Mutating a nanobody against phosphomevalonate dehydratase small subunit

The target is phosphomevalonate dehydratase small subunit: MEIKGRSISKGIVEGEALVSHKPISFLGGVNKEGIVVDRESDIYGKSIKDRILVFPTGKGSTVGSYVIYALGRKGILKGIVNRECEPIVATGAILGRIPLVDNIDISKIETGDWVVLDGDKGIVKIYKRD

The starting nanobody, numbered sequentially along its chain: QVQLQESGGGLVQAGGSLRLSCAASGSVFGILSMGWYRQAPGKQRELVAAITSTEIELYANSVKGRFTISRDNAANTVYLQMNSLKPEDTAVYYCNVERKITSDYSRMYWGQGTQVTVSS

The predicted pose of the binder on its target:
Amino acid sequence: MEIKGRSISKGIVEGEALVSHKPISFLGGVNKEGIVVDRESDIYGKSIKDRILVFPTGKGSTVGSYVIYALGRKGILKGIVNRECEPIVATGAILGRIPLVDNIDISKIETGDWVVLDGDKGIVKIYKRD
Amino acid sequence: QVQLQESGGGLVQAGGSLRLSCAASGSVFGILSMGWYRQAPGKQRELVAAITSTEIELYANSVKGRFTISRDNAANTVYLQMNSLKPEDTAVYYCNVERKITSDYSRMYWGQGTQVTVSS
């Protein structure tokens, strides 16, 4: 299925979705290898590496923008889909060259779905896993 | 709550080096990051470098390759090694700690600042 959202950060990537239904804090919640280490997270222990990270919104912190930037430059965080992107995540994604589309009904995406994220056009294509 | 003691600033010639240190005391549990911001006259305060509780090192593009951040967790102390200093690095450098208060709330603490002046 194809969903039109808002282009926040340009670029086209694809990968397996990792979906969190809770806000994500990148400061203290993700380590340098891309493992989710926040024990309150519904994706605790999962790796964001090589996945399209899908979550409702971020939890703000100026340092969080820089964490997103660093993870993007290392190739660990390759794409983001949000329900509503907050400025900290948007800034980090733009600077880190991480494609990002928001205004997406993320309830349509499940962990394990294949996602084609078109940050240039603001389009998310979802291929459901069997 | 968190007291920050900075040291290591001063006057140095371009191309020189300085090492800043900042020791945190008081309520030091739940530290999410320790680092350094700087502010030059007439400019906004900007992040220079930080190290997170998950050991992610962060650098502003203008200092990457020249500055190195490190942390002694036992001493709750952060260090900034500043090499190849340039006149544009001249600023007041502020130690910063962000500490988790609740699952949804964190607080930033600031040092009083130390002047770094790089002469041409």
């Amino acid at each position: 299925m194809e969903i039109k959202g808002r282009s926040i950060s340009k670029g086209i990537v694809e990968g397996e979705a990792l979906v969190s239904h809770k806000p994500i804090s990148f400061l203290g919640g993700v380590n340098k290898e891309g493992i989710v280490v926040d024990r309150e997270s519904d994706i605790y222990g999962k790796s964001i590496k090589d996945r399209i990270l899908v979550f409702p919104t971020g939890k703000g912190s100026t340092v969080g923008s820089y964490v997103i930037y660093a993870l993007g430059r290392k190739g660990i965080l390759k794409g983001i889909v949000n329900r509503e992107c907050e400025p900290i995540v948007a800034t980090g994604a733009i600077l880190g060259r991480i494609p990002l589309v928001d205004n997406i009904d993320i309830s349509k995406i499940e962990t394990g779905d294949w996602v084609v994220l078109d940050g240039d056009k603001g389009i998310v294509k979802i291929y459901k896993r069997d | 709550q968190v007291q920050l003691q900075e040291s290591g600033g001063g006057l140095v010639q371009a191309g020189g080096s300085l090492r800043l240190s900042c020791a945190a005391s008081g309520s030091v549990f739940g530290i999410l990051s320790m680092g350094w911001y700087r502010q030059a006259p007439g400019k906004q305060r900007e992040l220079v470098a930080a190290i997170t509780s998950t050991e992610i090192e962060l650098y502003a593009n203008s200092v990457k390759g020249r500055f190195t951040i490190s942390r002694d967790n036992a001493a709750n102390t952060v260090y900034l090694q500043m090499n190849s200093l340039k006149p544009e690095d001249t600023a007041v450098y502020y130690c910063n700690v962000e500490r988790k208060i609740t699952s949804d709330y964190s607080r930033m603490y600031w040092g009083q600042g130390t002047q770094v002046t790089v002469s041409s």

All structures and outcomes here are computed predictions rather than measurements, and real binding may differ.

(1) With I56V in CDR2, predicted affinity falls. Valine lies against the target's Asn31 and Lys32 as isoleucine does, while the binder's nearby Thr54 trades its contact with target Val30 for one with Val37. The shorter side chain probably fills this site less well. The starting sequence remains the working design.

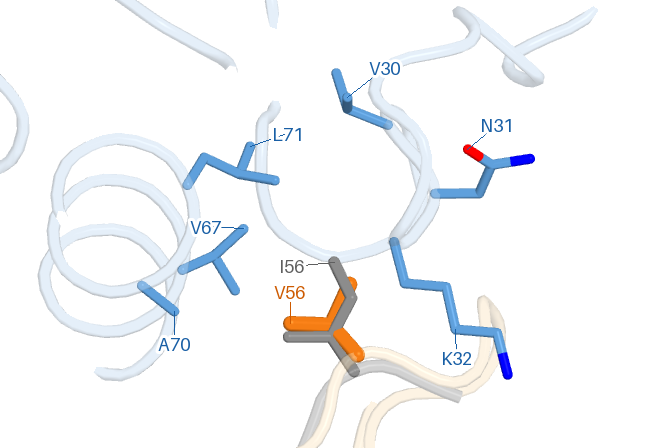
I56V beside target Val30, Asn31, Lys32 and Val67, with the old side chain gray, the new one orange and target residues blue. Dashes in these pictures mark polar contacts in a single prediction; the text follows the consensus of the predictions, so the two can differ.

(2) Pairing L58F in CDR2 with S103D in CDR3 makes the modelled interface deteriorate sharply. Beforehand, Leu58 rests on the target's helical Tyr66 and Val67, and Ser103 grazes its Glu40 and Lys59. The variant cannot be placed reliably, so its contacts are unknown. Extra bulk at the helix or a negative charge near Glu40 could be responsible, and neither mutation is kept.

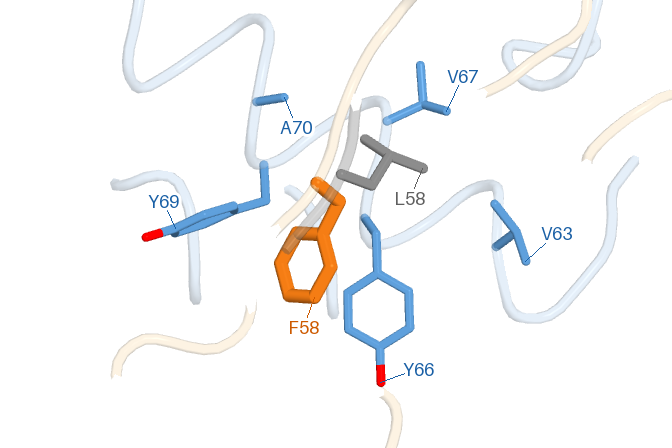
L58F with target Val63, Tyr66, Val67, Tyr69 and Ala70.

(3) When L58F comes with E98I in CDR3, predicted affinity falls steeply. In the working design, Glu98 touches target Leu27 and hydrogen-bonds to target Ser61, a bond that isoleucine's side chain cannot make. That loss may matter, but with two mutations and no dependable binding geometry the cause stays open.

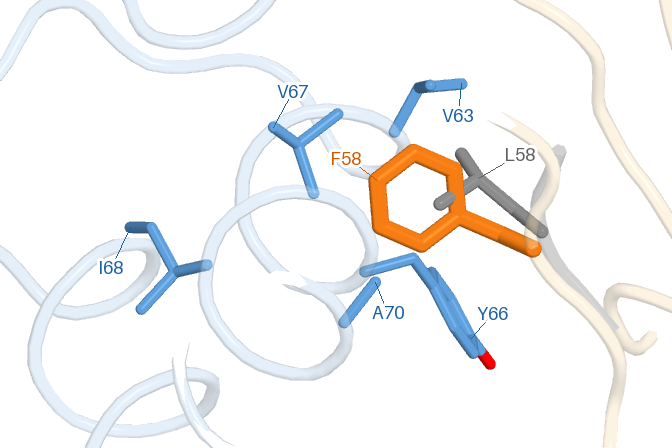
L58F overlaid on the earlier design's pose, near target Val63, Tyr66 and Val67.

(4) F29S in CDR1 and E55D in CDR2 come together, and the modelled interface improves. Position 29 has no lasting contact with the target as either residue. Glu55 forms a salt bridge with target Lys32, whereas the shorter Asp55 simply lies against it. These contacts do not explain the gain, and neither mutation can be credited alone. Both enter the working design.

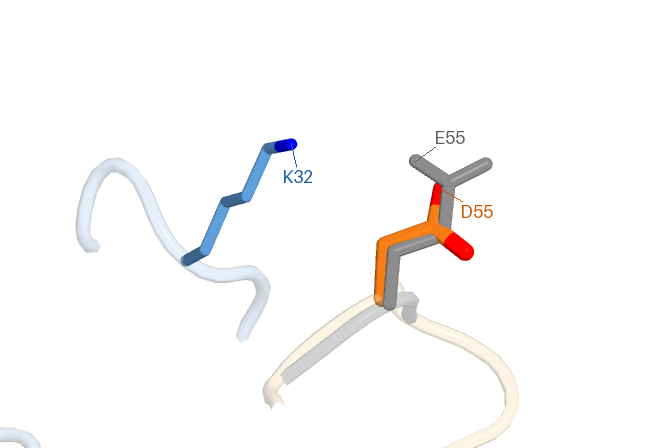
E55D beside target Lys32.

(5) V28I in CDR1 leaves predicted affinity about level. Neither valine nor isoleucine consistently reaches the target, so the extra carbon presumably has nothing to cover. The working design keeps Val28.

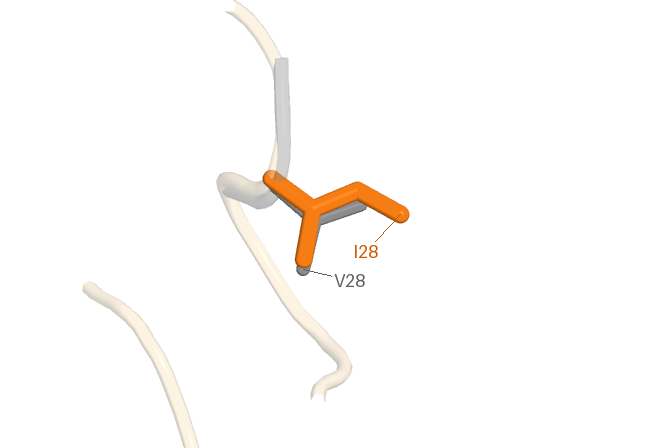
V28I, with no target residue near enough to draw.

(6) After T52D in CDR2, the modelled interface deteriorates badly. Thr52 sits against target Leu27, and with aspartate the nanobody finds no well-defined placement. A likely reason is the cost of stripping water from a charged group to press it against a hydrophobic side chain. Threonine stays.

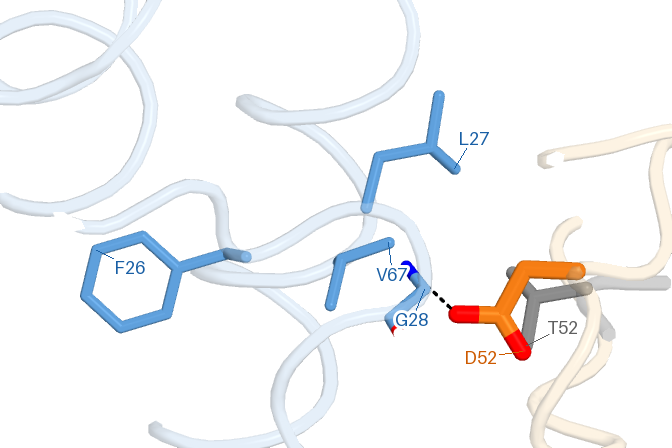
T52D near target Phe26, Leu27, Gly28 and Val67.

(7) With L58F alone, predicted affinity falls. The ring keeps leucine's contact with target Tyr66 but exchanges Val67 for Tyr69, and the binder's Ile56 now reaches target Leu71. Leucine's smaller, branched shape seems to suit this part of the helix better than a flat ring, and it is retained.

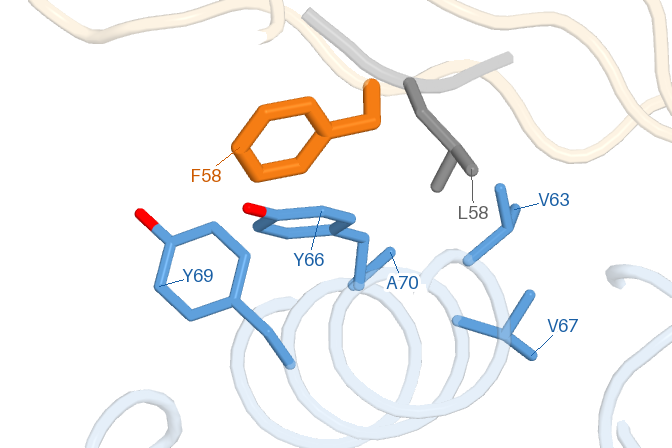
L58F among target Val63, Tyr66, Val67, Tyr69 and Ala70.

(8) Combining L58F with K100R in CDR3 makes predicted affinity fall a long way. Phe58 again meets target Tyr66 and Tyr69, and Arg100 brushes target Leu27, whereas Lys100 has no stable partner. Since the loss exceeds that in variant 7, arginine appears to add its own penalty, at least alongside Phe58, though so faint a contact hardly explains it. Both mutations are dropped.

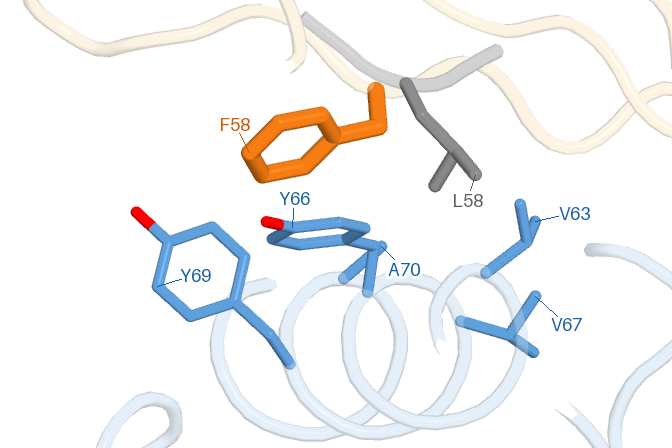
L58F in the variant carrying K100R, with target Tyr66, Val67 and Tyr69.

(9) T52S and D55R, both in CDR2, make the modelled interface deteriorate severely. Thr52 and Asp55 touch target Leu27 and Lys32 respectively, but the variant's placement is too uncertain to read. Serine lacks a methyl group that may help cover Leu27, and arginine could repel Lys32. The effects cannot be separated, and the working design stands.

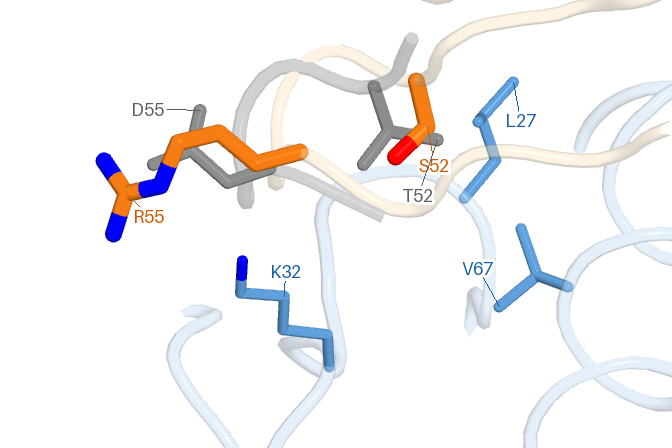
T52S and D55R with target Leu27, Lys32 and Val67.

(10) For L32F in CDR1 together with E98L, predicted affinity falls sharply. The binder's Leu32 and Glu98 both lean on target Leu27, and no reliable complex emerges once they are replaced. As in variant 3, a hydrophobic residue at position 98 cannot supply the hydrogen bond to target Ser61, although crowding by the new ring is also plausible. Neither is carried forward.

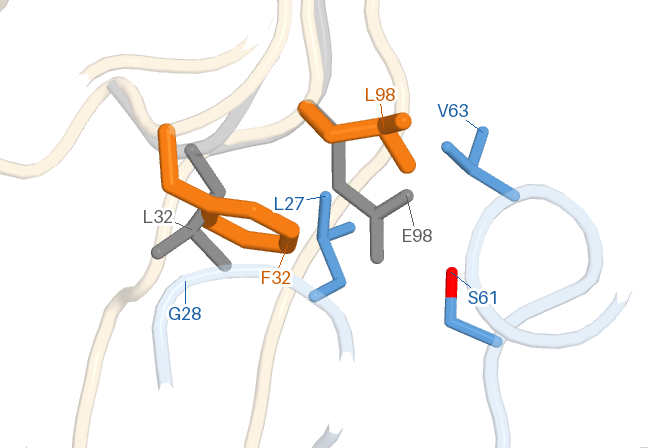
E98L and L32F overlaid on the earlier design's pose, with target Leu27, Gly28, Ser61 and Val63.

(11) L32Y is joined by T54I in CDR2, and the modelled interface deteriorates greatly. Thr54 nestles against the target loop at Gly28, Val30 and Asn31, hydrogen-bonding to the backbone of Val30. Isoleucine has no hydroxyl for such a bond, and tyrosine may be too large beside target Leu27. Without a trustworthy structure both explanations are tentative, and the variant is set aside.

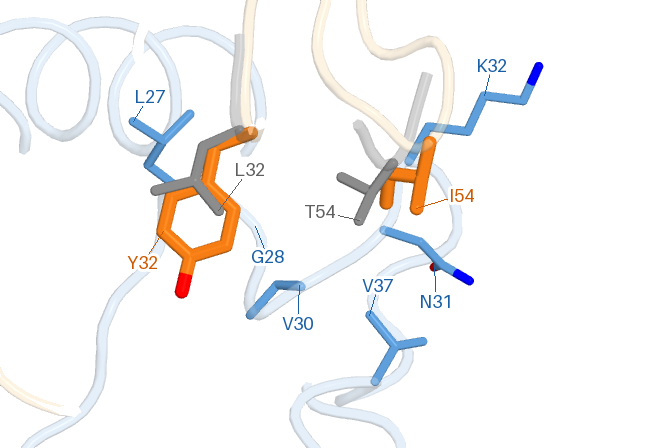
T54I and L32Y overlaid on the earlier design's pose, near target Leu27, Gly28, Val30 and Asn31.

(12) With I56W, predicted affinity rises. Tryptophan keeps the contacts with target Asn31 and Lys32, extends to Val67, Ala70, Leu71 and Lys74, and hydrogen-bonds to the backbone of Val30. Elsewhere in the binder, Ala50 meets target Val63 and the Asp55 backbone bonds to target Lys32, while Thr54 loses its packing against Val30. The large ring probably helps by spanning the space between the target's loop and helix. Trp56 joins the working design.

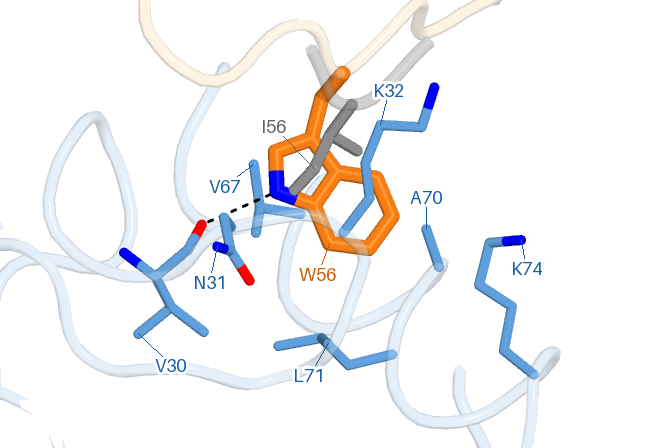
I56W with target Val30, Asn31, Lys32, Val67, Ala70, Leu71 and Lys74.

(13) W56F plus E98D leaves the modelled interface about as good as before. Phenylalanine still spans loop and helix, but loses the hydrogen bond to target Val30 and the contact with Lys74. The Asp55 backbone bond also disappears. Asp98 preserves glutamate's contacts with target Leu27 and Ser61, which suggests that a shorter acid can serve. The working design keeps Trp56 and Glu98.

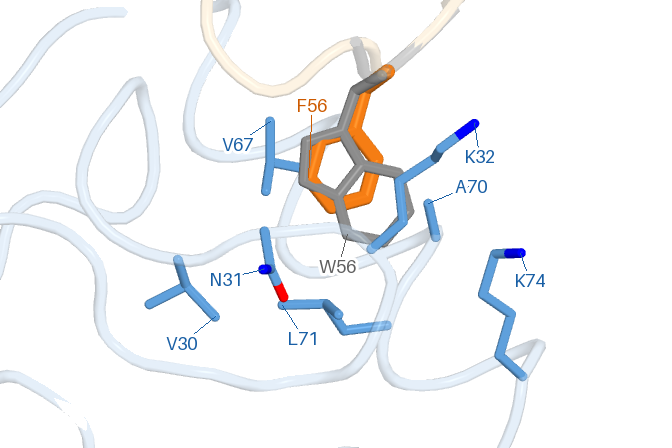
W56F beside target Val30, Asn31, Lys32, Val67, Ala70, Leu71 and Lys74.

(14) When W56F is instead paired with Y105K in CDR3, predicted affinity rises. Phe56 touches target Asn31, Lys32, Val67, Ala70 and Leu71, with the same losses as in variant 13, so tryptophan's hydrogen bond appears dispensable. Position 105 makes no persistent target contact as tyrosine or lysine. The contacts leave the gain unexplained, and neither mutation is tested alone. Both are carried forward.

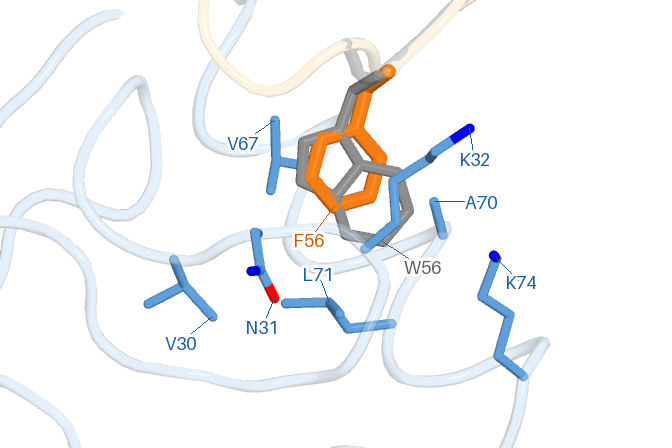
W56F in the variant carrying Y105K, with target Asn31, Lys32, Val67, Ala70 and Leu71.

(15) S103A brings no clear change in predicted affinity. Position 103 hydrogen-bonds to target Lys59 through its backbone, so the bond survives removal of the hydroxyl. Alanine adds a contact with target Glu40 to no evident benefit, and serine stays.

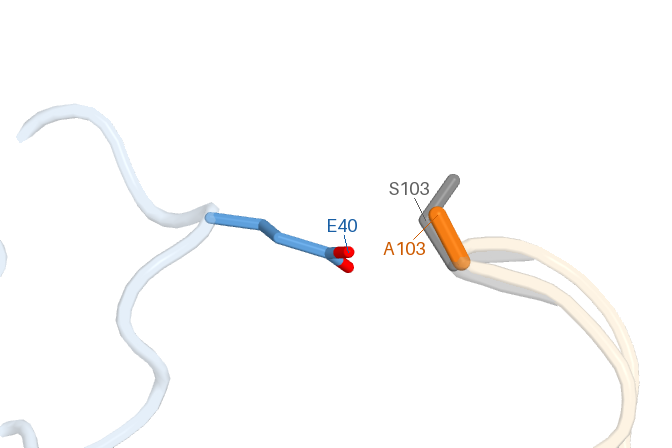
S103A beside target Glu40.

The best design is variant 14, whose predicted interface is confident and far better than the starting one. It differs from the start by F29S, E55D, I56F and Y105K: QVQLQESGGGLVQAGGSLRLSCAASGSVSGILSMGWYRQAPGKQRELVAAITSTDFELYANSVKGRFTISRDNAANTVYLQMNSLKPEDTAVYYCNVERKITSDKSRMYWGQGTQVTVSS

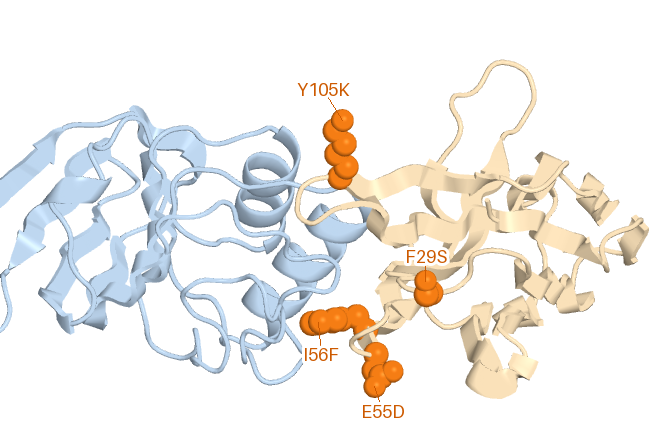
The whole final complex, with the target pale blue, the binder pale orange and side chains that differ from the start as orange spheres.

Against this target, the predictions favor an aromatic side chain at binder position 56, reaching from the target's Asn31 and Lys32 to its helical Val67, Ala70 and Leu71. Tryptophan and phenylalanine both do this. Smaller hydrophobic residues cover more of that helix, with framework Leu47 and CDR2 Ala50 and Leu58 together meeting target Val63 and Tyr66. The binder's Leu32 and Thr52 cover target Leu27.

The favored polar contacts use Thr54 to bond to the target's Val30 backbone, and an acid at position 98 to bond to its Ser61. In the final model, the binder's Asp104 and Ser103 backbone hold target Lys59, while Lys100 forms a salt bridge with target Glu40.

The predictions argue against valine at binder position 56, aspartate at 52 and phenylalanine at 58, especially with arginine at 100. Rings at 32, hydrophobic replacements at 54 or 98, serine at 52, arginine at 55 and aspartate at 103 also deserve caution, although each appears only in a pair and its own cost is unknown.